Designing a nanobody against a DUF501 protein

The target, a DUF501 domain-containing protein from Bacteriovoracales (possibly just one domain of it): MLNFLHNRSISILNTQVTDKDIEQIEAFLKREARGILEVSARTADARPASIKVTPVVDKVPFPTIYWLVDPVVYKAISQIEGQGFTKELQAMIDADEELKEKVKAIHESYRDERVKLFKEMNLELPDNMMPMITDTGIGGLRDFYHLRCLHMFYAYHLVRPHVIGEMVDRKLKQS

The starting nanobody: QVQLVESGGGLVQPGRSLRLSCAASGYPLDRFSTAWYRQAPGKQRELVASIFPLGHTDYADSVKGRFTISRDNGKNTVYLQMNSLKPEDTAVYYCNVGDDFYWGQGTQVTVSS

In silico complex, binder last:
Amino acid sequence: MLNFLHNRSISILNTQVTDKDIEQIEAFLKREARGILEVSARTADARPASIKVTPVVDKVPFPTIYWLVDPVVYKAISQIEGQGFTKELQAMIDADEELKEKVKAIHESYRDERVKLFKEMNLELPDNMMPMITDTGIGGLRDFYHLRCLHMFYAYHLVRPHVIGEMVDRKLKQS
Amino acid sequence: QVQLVESGGGLVQPGRSLRLSCAASGYPLDRFSTAWYRQAPGKQRELVASIFPLGHTDYADSVKGRFTISRDNGKNTVYLQMNSLKPEDTAVYYCNVGDDFYWGQGTQVTVSS
């Protein structure tokens, strides 16, 4: 079982996932948390904010390996998405070749980290499912110039800062 | 193997409602984004609504306020409640998981007098 108790692939510098962490994460998710490998980022008062999750649970691929689990930030990002901020960012990307390449690099970094994690955990999938691990970026997207879900980008940003996350940060400060 | 089965399409008059269902097997829908797309004759397939693993949703402007996407994790099913239907909503509606990875066969919605 790939849960917080099966964390041999987690870095030695990584803090263990506590029972309190699991309780807080499950309260937010409103279901059993499965496949949590670590709490990768925390709020100032030490609550889980971004969690790292195995890319495979019960032989099914789960390509979203970082999840945003801070309810306050999650709600705030949902509000700016509802106001059209994702479309605004996409228009900026579509108009700016330098920004396009930075967004592509974010997706590639995420994909490469997921592939590395898949190999380090000695996981296996049927060949027809492997492209979900090897070919997609954030949000399961194959189009690396596209944004789909700012929550997923922001979960990654809390671990590995990037330009889209910085734009979200600035937008949230203006709110 | 992931299978997606859409149902609930049909012929309805303008102003009426339909509820589409997308039932999945072999894959828990709450672990991936799930979306409804539609394709009218002679047009490109367009995104209608998305629901993400943690439950937030997003909608095309043309359907905002009229359509609602939801998920029942116990039934592993995603729904599209379509209210105040218009002739321009006529299309084949497709369930999609993982942004082009898994597609259903589609269900026809026709809105006509």

The target's site combines hydrophobic side chains (Phe62, Trp67, Tyr74, Met132, Met152) with loop arginines (Arg31, Arg142, Arg148). All structures here are modelled, and every verdict on binding is a prediction drawn from them, not a measurement. Numbering runs sequentially along each chain, without an antibody scheme. Each variant is built on and compared with the reference, the best design so far.

1. Problem: The binder's Leu54 in CDR2 rests against target Leu29, Trp67 and Tyr74, while its Gly98 in CDR3 grazes target Gly140. What happens with alanine in place of Leu54 and proline in place of Gly98? Solution: The variant ranks worse and has no reliable pose. Lost hydrophobic contact or a stiffened loop could be responsible.

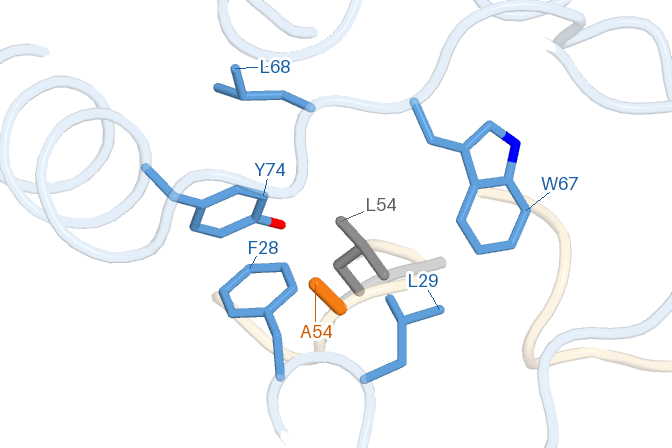
Alanine in place of Leu54 near target Leu29, Trp67 and Tyr74, with the old side chain gray, the new one orange and target residues blue. Each close-up shows one of several predicted models, with close polar atoms joined by dashes; the text follows the consensus of the predictions, so the two can differ.

2. Problem: What about asparagine in place of Tyr27 (CDR1), leucine in place of Phe52 and lysine in place of Tyr59 (both CDR2)? Tyr27 touches target Val60, Phe52 lies against target Arg148, Cys149 and Met152, and Tyr59 brushes target Lys87. Solution: The prediction puts this variant far behind, with its placement uncertain. Removing three aromatic rings together leaves the cause open.

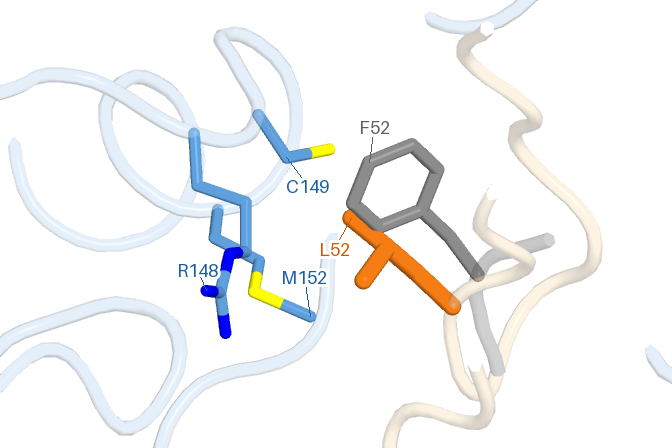
Leucine in place of Phe52, beside target Arg148, Cys149 and Met152.

3. Problem: How does glycine in place of Phe52 fare alone, given that ring's contacts with target Arg148, Cys149 and Met152? Solution: It underperforms in silico, and no dependable pose emerges. This edit stands alone, so the ring probably supplies useful packing.

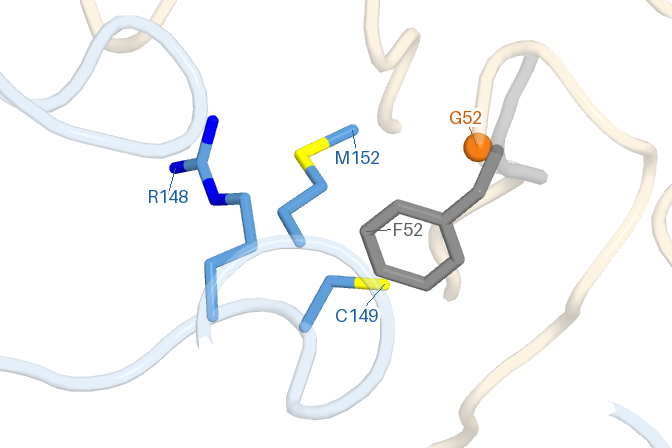
Glycine in place of Phe52, beside target Arg148, Cys149 and Met152.

4. Problem: The binder's Arg31 (CDR1) touches target Phe62, and its Pro53 (CDR2) meets target Trp67 and Met152. Its His56 (CDR2) hydrogen-bonds to target Tyr74, Glu81 and His151. What follows from leucine in place of Arg31, phenylalanine in place of Pro53 and glycine in place of His56? Solution: The result is inferior by the score and cannot be placed confidently. Glycine cannot make histidine's side-chain bonds, which is one possible cost.

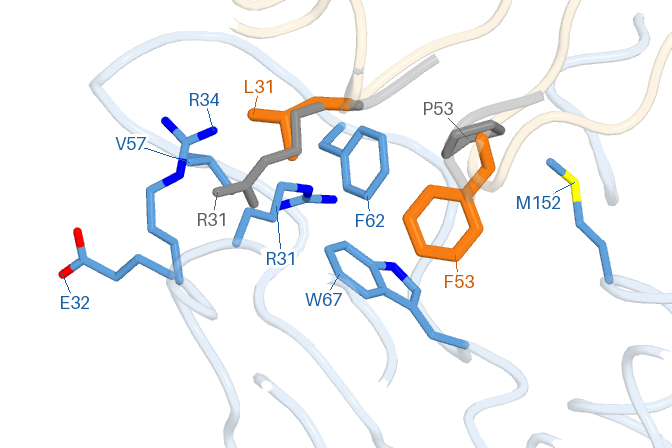
Leucine in place of Arg31 and phenylalanine in place of Pro53, near target Phe62, Trp67 and Met152.

5. Problem: What do valine in place of Phe52, serine in place of Gly98 and leucine in place of Phe101 do? The first two positions keep their starting contacts in the reference, and Phe101 in CDR3 lies against target Pro131, Met132, Thr136 and Arg142. Solution: The variant comes out behind in the prediction, its pose unresolved. Losing Phe52 may be explanation enough.

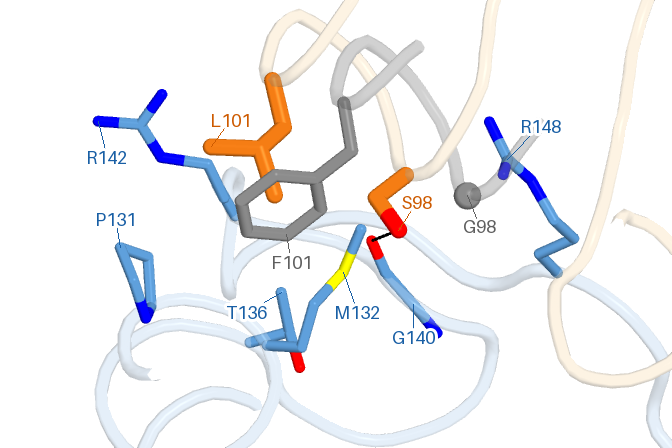
Leucine in place of Phe101 and serine in place of Gly98, near target Met132, Gly140 and Arg142.

6. Problem: In CDR1, Pro28 skims target Val60, and Phe32 contacts target Pro63 and Met132. How do isoleucine in place of Pro28 and tyrosine in place of Phe32 fare, together with alanine in place of Leu54, the neighbor of target Trp67? Solution: They rank worse, without a trustworthy pose. Both variants with Ala54 lose ground, although neither isolates it.

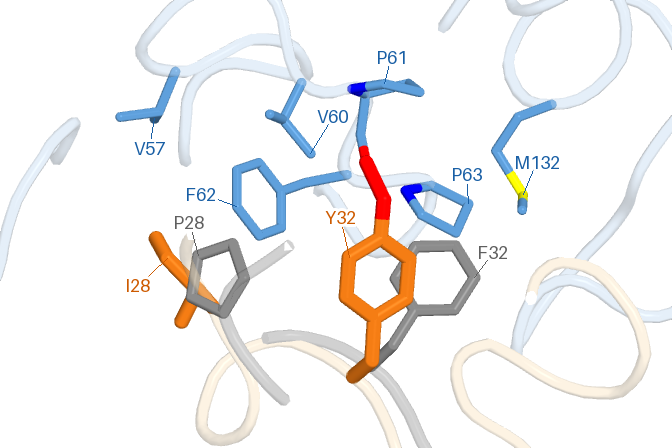
Tyrosine in place of Phe32 and isoleucine in place of Pro28, near target Val60, Pro63 and Met132.

7. Problem: The binder's Ser33 in CDR1 only just reaches target Gly139. What does aspartate in place of Ser33 do? Solution: It outperforms the starting design in silico and becomes the reference. Asp33 presses against target Gly139 and hydrogen-bonds to the backbone of Gly140, although the binder's His56 loses its bond to target His151. The carboxylate plausibly suits this loop's backbone and the positive charge of target Arg148 nearby.

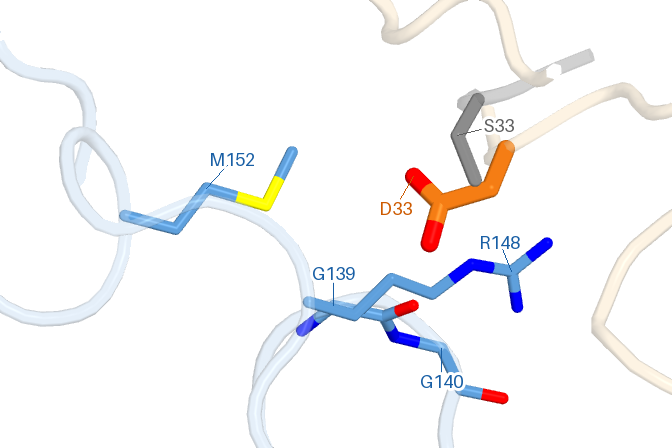
Aspartate in place of Ser33, beside target Gly139, Gly140 and Arg148.

8. Problem: The binder's Arg31 now touches target Val57 and Phe62 and forms a salt bridge with Asp58, but sits near the like-charged Arg34. Its Pro53 and Phe101 still meet target Trp67 and Met132, respectively. What comes of histidine in place of Arg31, alanine in place of Pro53 and leucine in place of Phe101? Solution: The variant ranks far worse. With no credible pose, contacts cannot explain why.

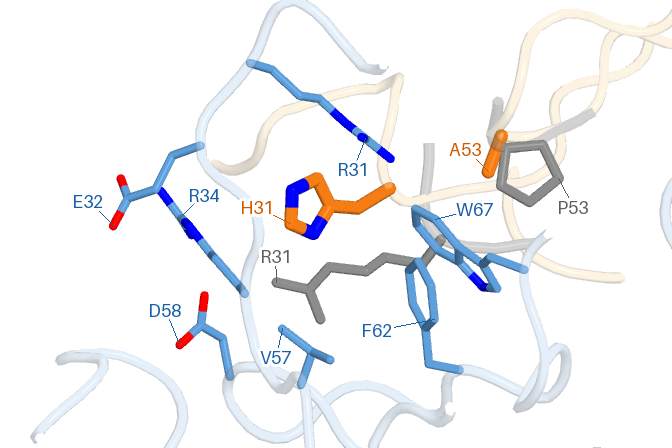
Histidine in place of Arg31 and alanine in place of Pro53, near target Arg34, Asp58 and Trp67.

9. Problem: What about methionine in place of Phe32, asparagine in place of His56 and tryptophan in place of Asp99 (CDR3)? Phe32 touches target Pro63, Met132, Thr136 and Gly140. His56 bonds to target Tyr74 and Glu81, and Asp99 to the backbone of target Arg142. Solution: This set is superior by the score and carries forward. Met32 keeps target Pro63 and Met132, Asn56 hydrogen-bonds to target Tyr74 and His151, and Trp99 lies against target Leu141 and Arg148. The compact amide may suit its polar neighbors, but no edit earns separate credit.

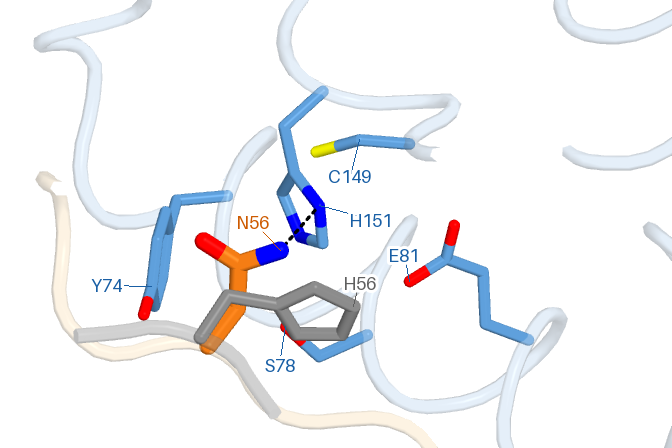
Asparagine in place of His56, beside target Tyr74, Glu81 and His151.

10. Problem: Here the binder's Arg31 rests on target Phe62 and Trp67, and its Trp99 on target Leu141 and Arg148. How do histidine in place of Arg31 and aspartate in place of Trp99 compare? Solution: The pair comes out ahead in the prediction, giving a new reference. His31 touches target Val57 and Phe62 and bonds to the backbone of Pro61, while Asp99 regains the backbone of target Arg142. Less positive charge near the target's arginines may help.

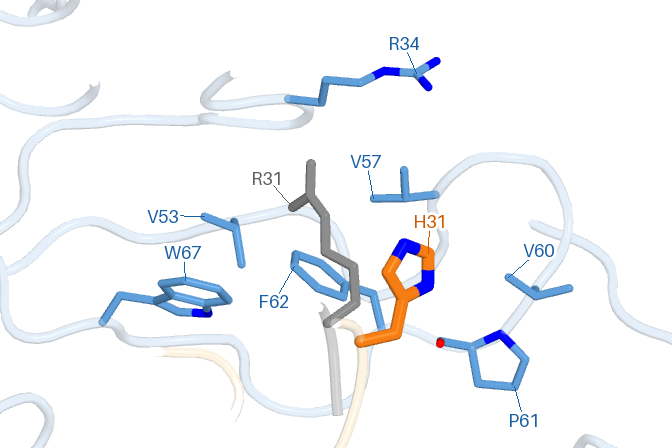
Histidine in place of Arg31, near target Val57, Pro61 and Phe62.

11. Problem: The binder's Phe52 lies on target Arg148, Cys149 and Met152, its Asp99 bonds to target Arg142, and its Phe101 covers target Pro131 and Met132. What follows from tyrosine in place of Phe52, tryptophan in place of Asp99 and leucine in place of Phe101? Solution: The variant underperforms by a wide margin in silico. Tyr52 keeps the ring's contacts and adds a hydrogen bond to target Arg148. Trp99 turns to target Met132, Thr136 and Arg142, and Leu101 to target Pro61 and Met129. The binder's Tyr27 and Pro28 lose packing, which may outweigh the gains.

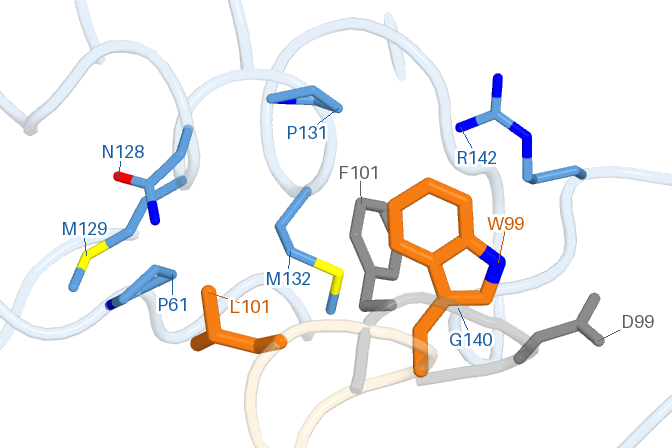
Tryptophan in place of Asp99 and leucine in place of Phe101, near target Pro61, Met129, Met132 and Arg142.

12. Problem: What if tyrosine in place of Phe52 and leucine in place of Phe101 come with alanine in place of Pro53? Both phenylalanines start as before, and the proline touches target Trp67 and Met152. Solution: This combination ranks far worse. Tyr52 bonds to the backbone of target Arg148, but the binder's Asp33 loses a salt bridge to that arginine. Ala53 loses target Met152, and Leu101 retains only target Met132. Thinner packing and the lost bridge are plausible causes.

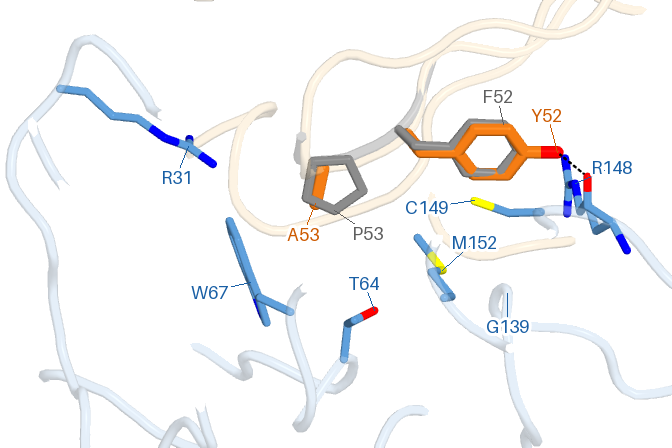
Tyrosine in place of Phe52 and alanine in place of Pro53, near target Trp67, Arg148 and Met152.

13. Problem: How do alanine in place of Pro53, tryptophan in place of Asp99 and leucine in place of Phe101 fare together? The old residues' partners include target Trp67, Arg142 and Met132, respectively. Solution: The variant comes out far ahead in the prediction and becomes the reference. The pose shifts, with Ala53 meeting target Phe62 and Trp67, and Leu101 meeting target Pro61 and Met129. Trp99 lies against target Arg148 and bonds to the backbone of Gly139, while the binder's Asp30 gains a salt bridge with target Arg34. Each edit has appeared in a losing variant, so the benefit probably depends on the combination, perhaps with Phe52 intact.

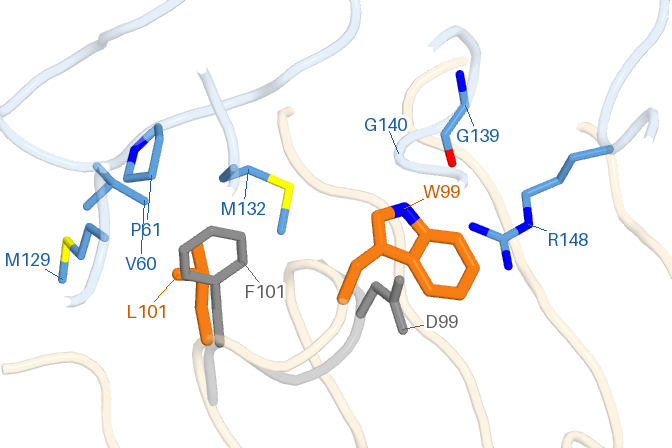
Tryptophan in place of Asp99 and leucine in place of Phe101, near target Pro61, Met129, Gly139 and Arg148, with the old binder laid onto the new pose.

14. Problem: The binder's His31 and Ala53 both touch target Phe62 and Trp67, and its Phe52 still lies on target Arg148, Cys149 and Met152. What happens with phenylalanine in place of His31, glutamate in place of Phe52 and tyrosine in place of Ala53? Solution: The result is far inferior by the score. The pose moves, Phe31 and Tyr53 keep target Trp67 but lose Phe62, and the salt bridge to target Arg34 disappears. Glu52 bonds to target His151 but sits near Glu81, so repulsion may compound the lost packing.

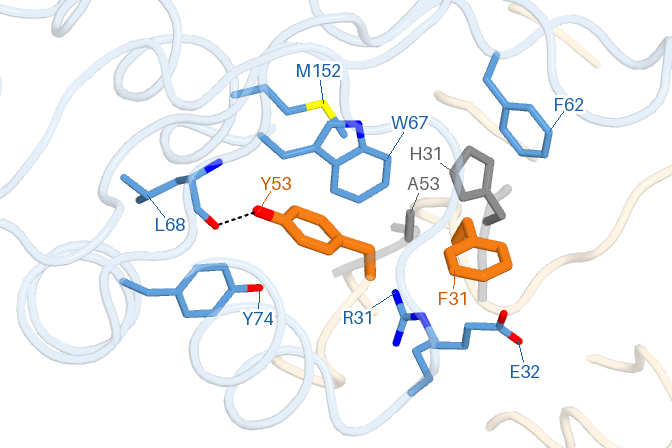
Phenylalanine in place of His31 and tyrosine in place of Ala53, near target Phe62, Trp67 and Met152.

15. Problem: What about leucine in place of Asp33, valine in place of Leu101 and serine in place of Tyr102 (CDR3)? Asp33 now touches target Phe62, and the other two meet target Met129. Solution: The variant ranks far worse and lacks a convincing pose. Losing the carboxylate or shrinking the CDR3 side chains could each contribute.

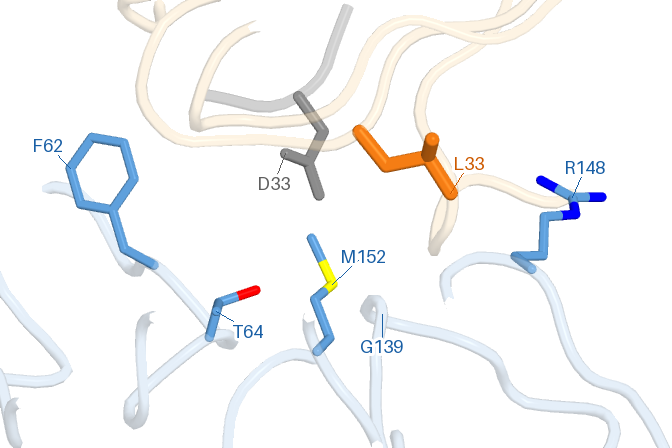
Leucine in place of Asp33, near target Phe62, Gly139 and Arg148.

The best design overall is variant 13, which ranks far better than the start and has a confidently predicted interface: QVQLVESGGGLVQPGRSLRLSCAASGYPLDHMDTAWYRQAPGKQRELVASIFALGNTDYADSVKGRFTISRDNGKNTVYLQMNSLKPEDTAVYYCNVGWDLYWGQGTQVTVSS

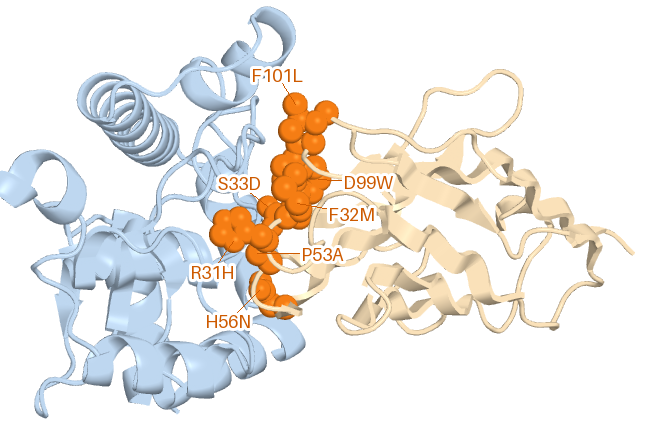
The final complex, with the target pale blue, the binder pale orange and side chains that differ from the start as orange spheres.

The predictions favor phenylalanine at binder position 52, against target Arg148, Cys149 and Met152, and leucine at 54, against target Trp67, Leu68 and Tyr74. They favor aspartate at 33, the only gain traced to a single edit. With less certainty about each position, they favor histidine at 31 and methionine at 32 near target Phe62 and Val60, respectively, and a small amide at 56 bonding to target His151. The binder's Ala53, Trp99 and Leu101 are best kept as a set, and its Asp30 and Asp100 supply negative charge to the target's arginines.

The predictions argue against replacing the binder's Phe52, even with tyrosine, since every variant that does so falls behind. Shortening Leu54 and placing a large ring at 53 also look unfavorable, though both are tested only alongside other edits.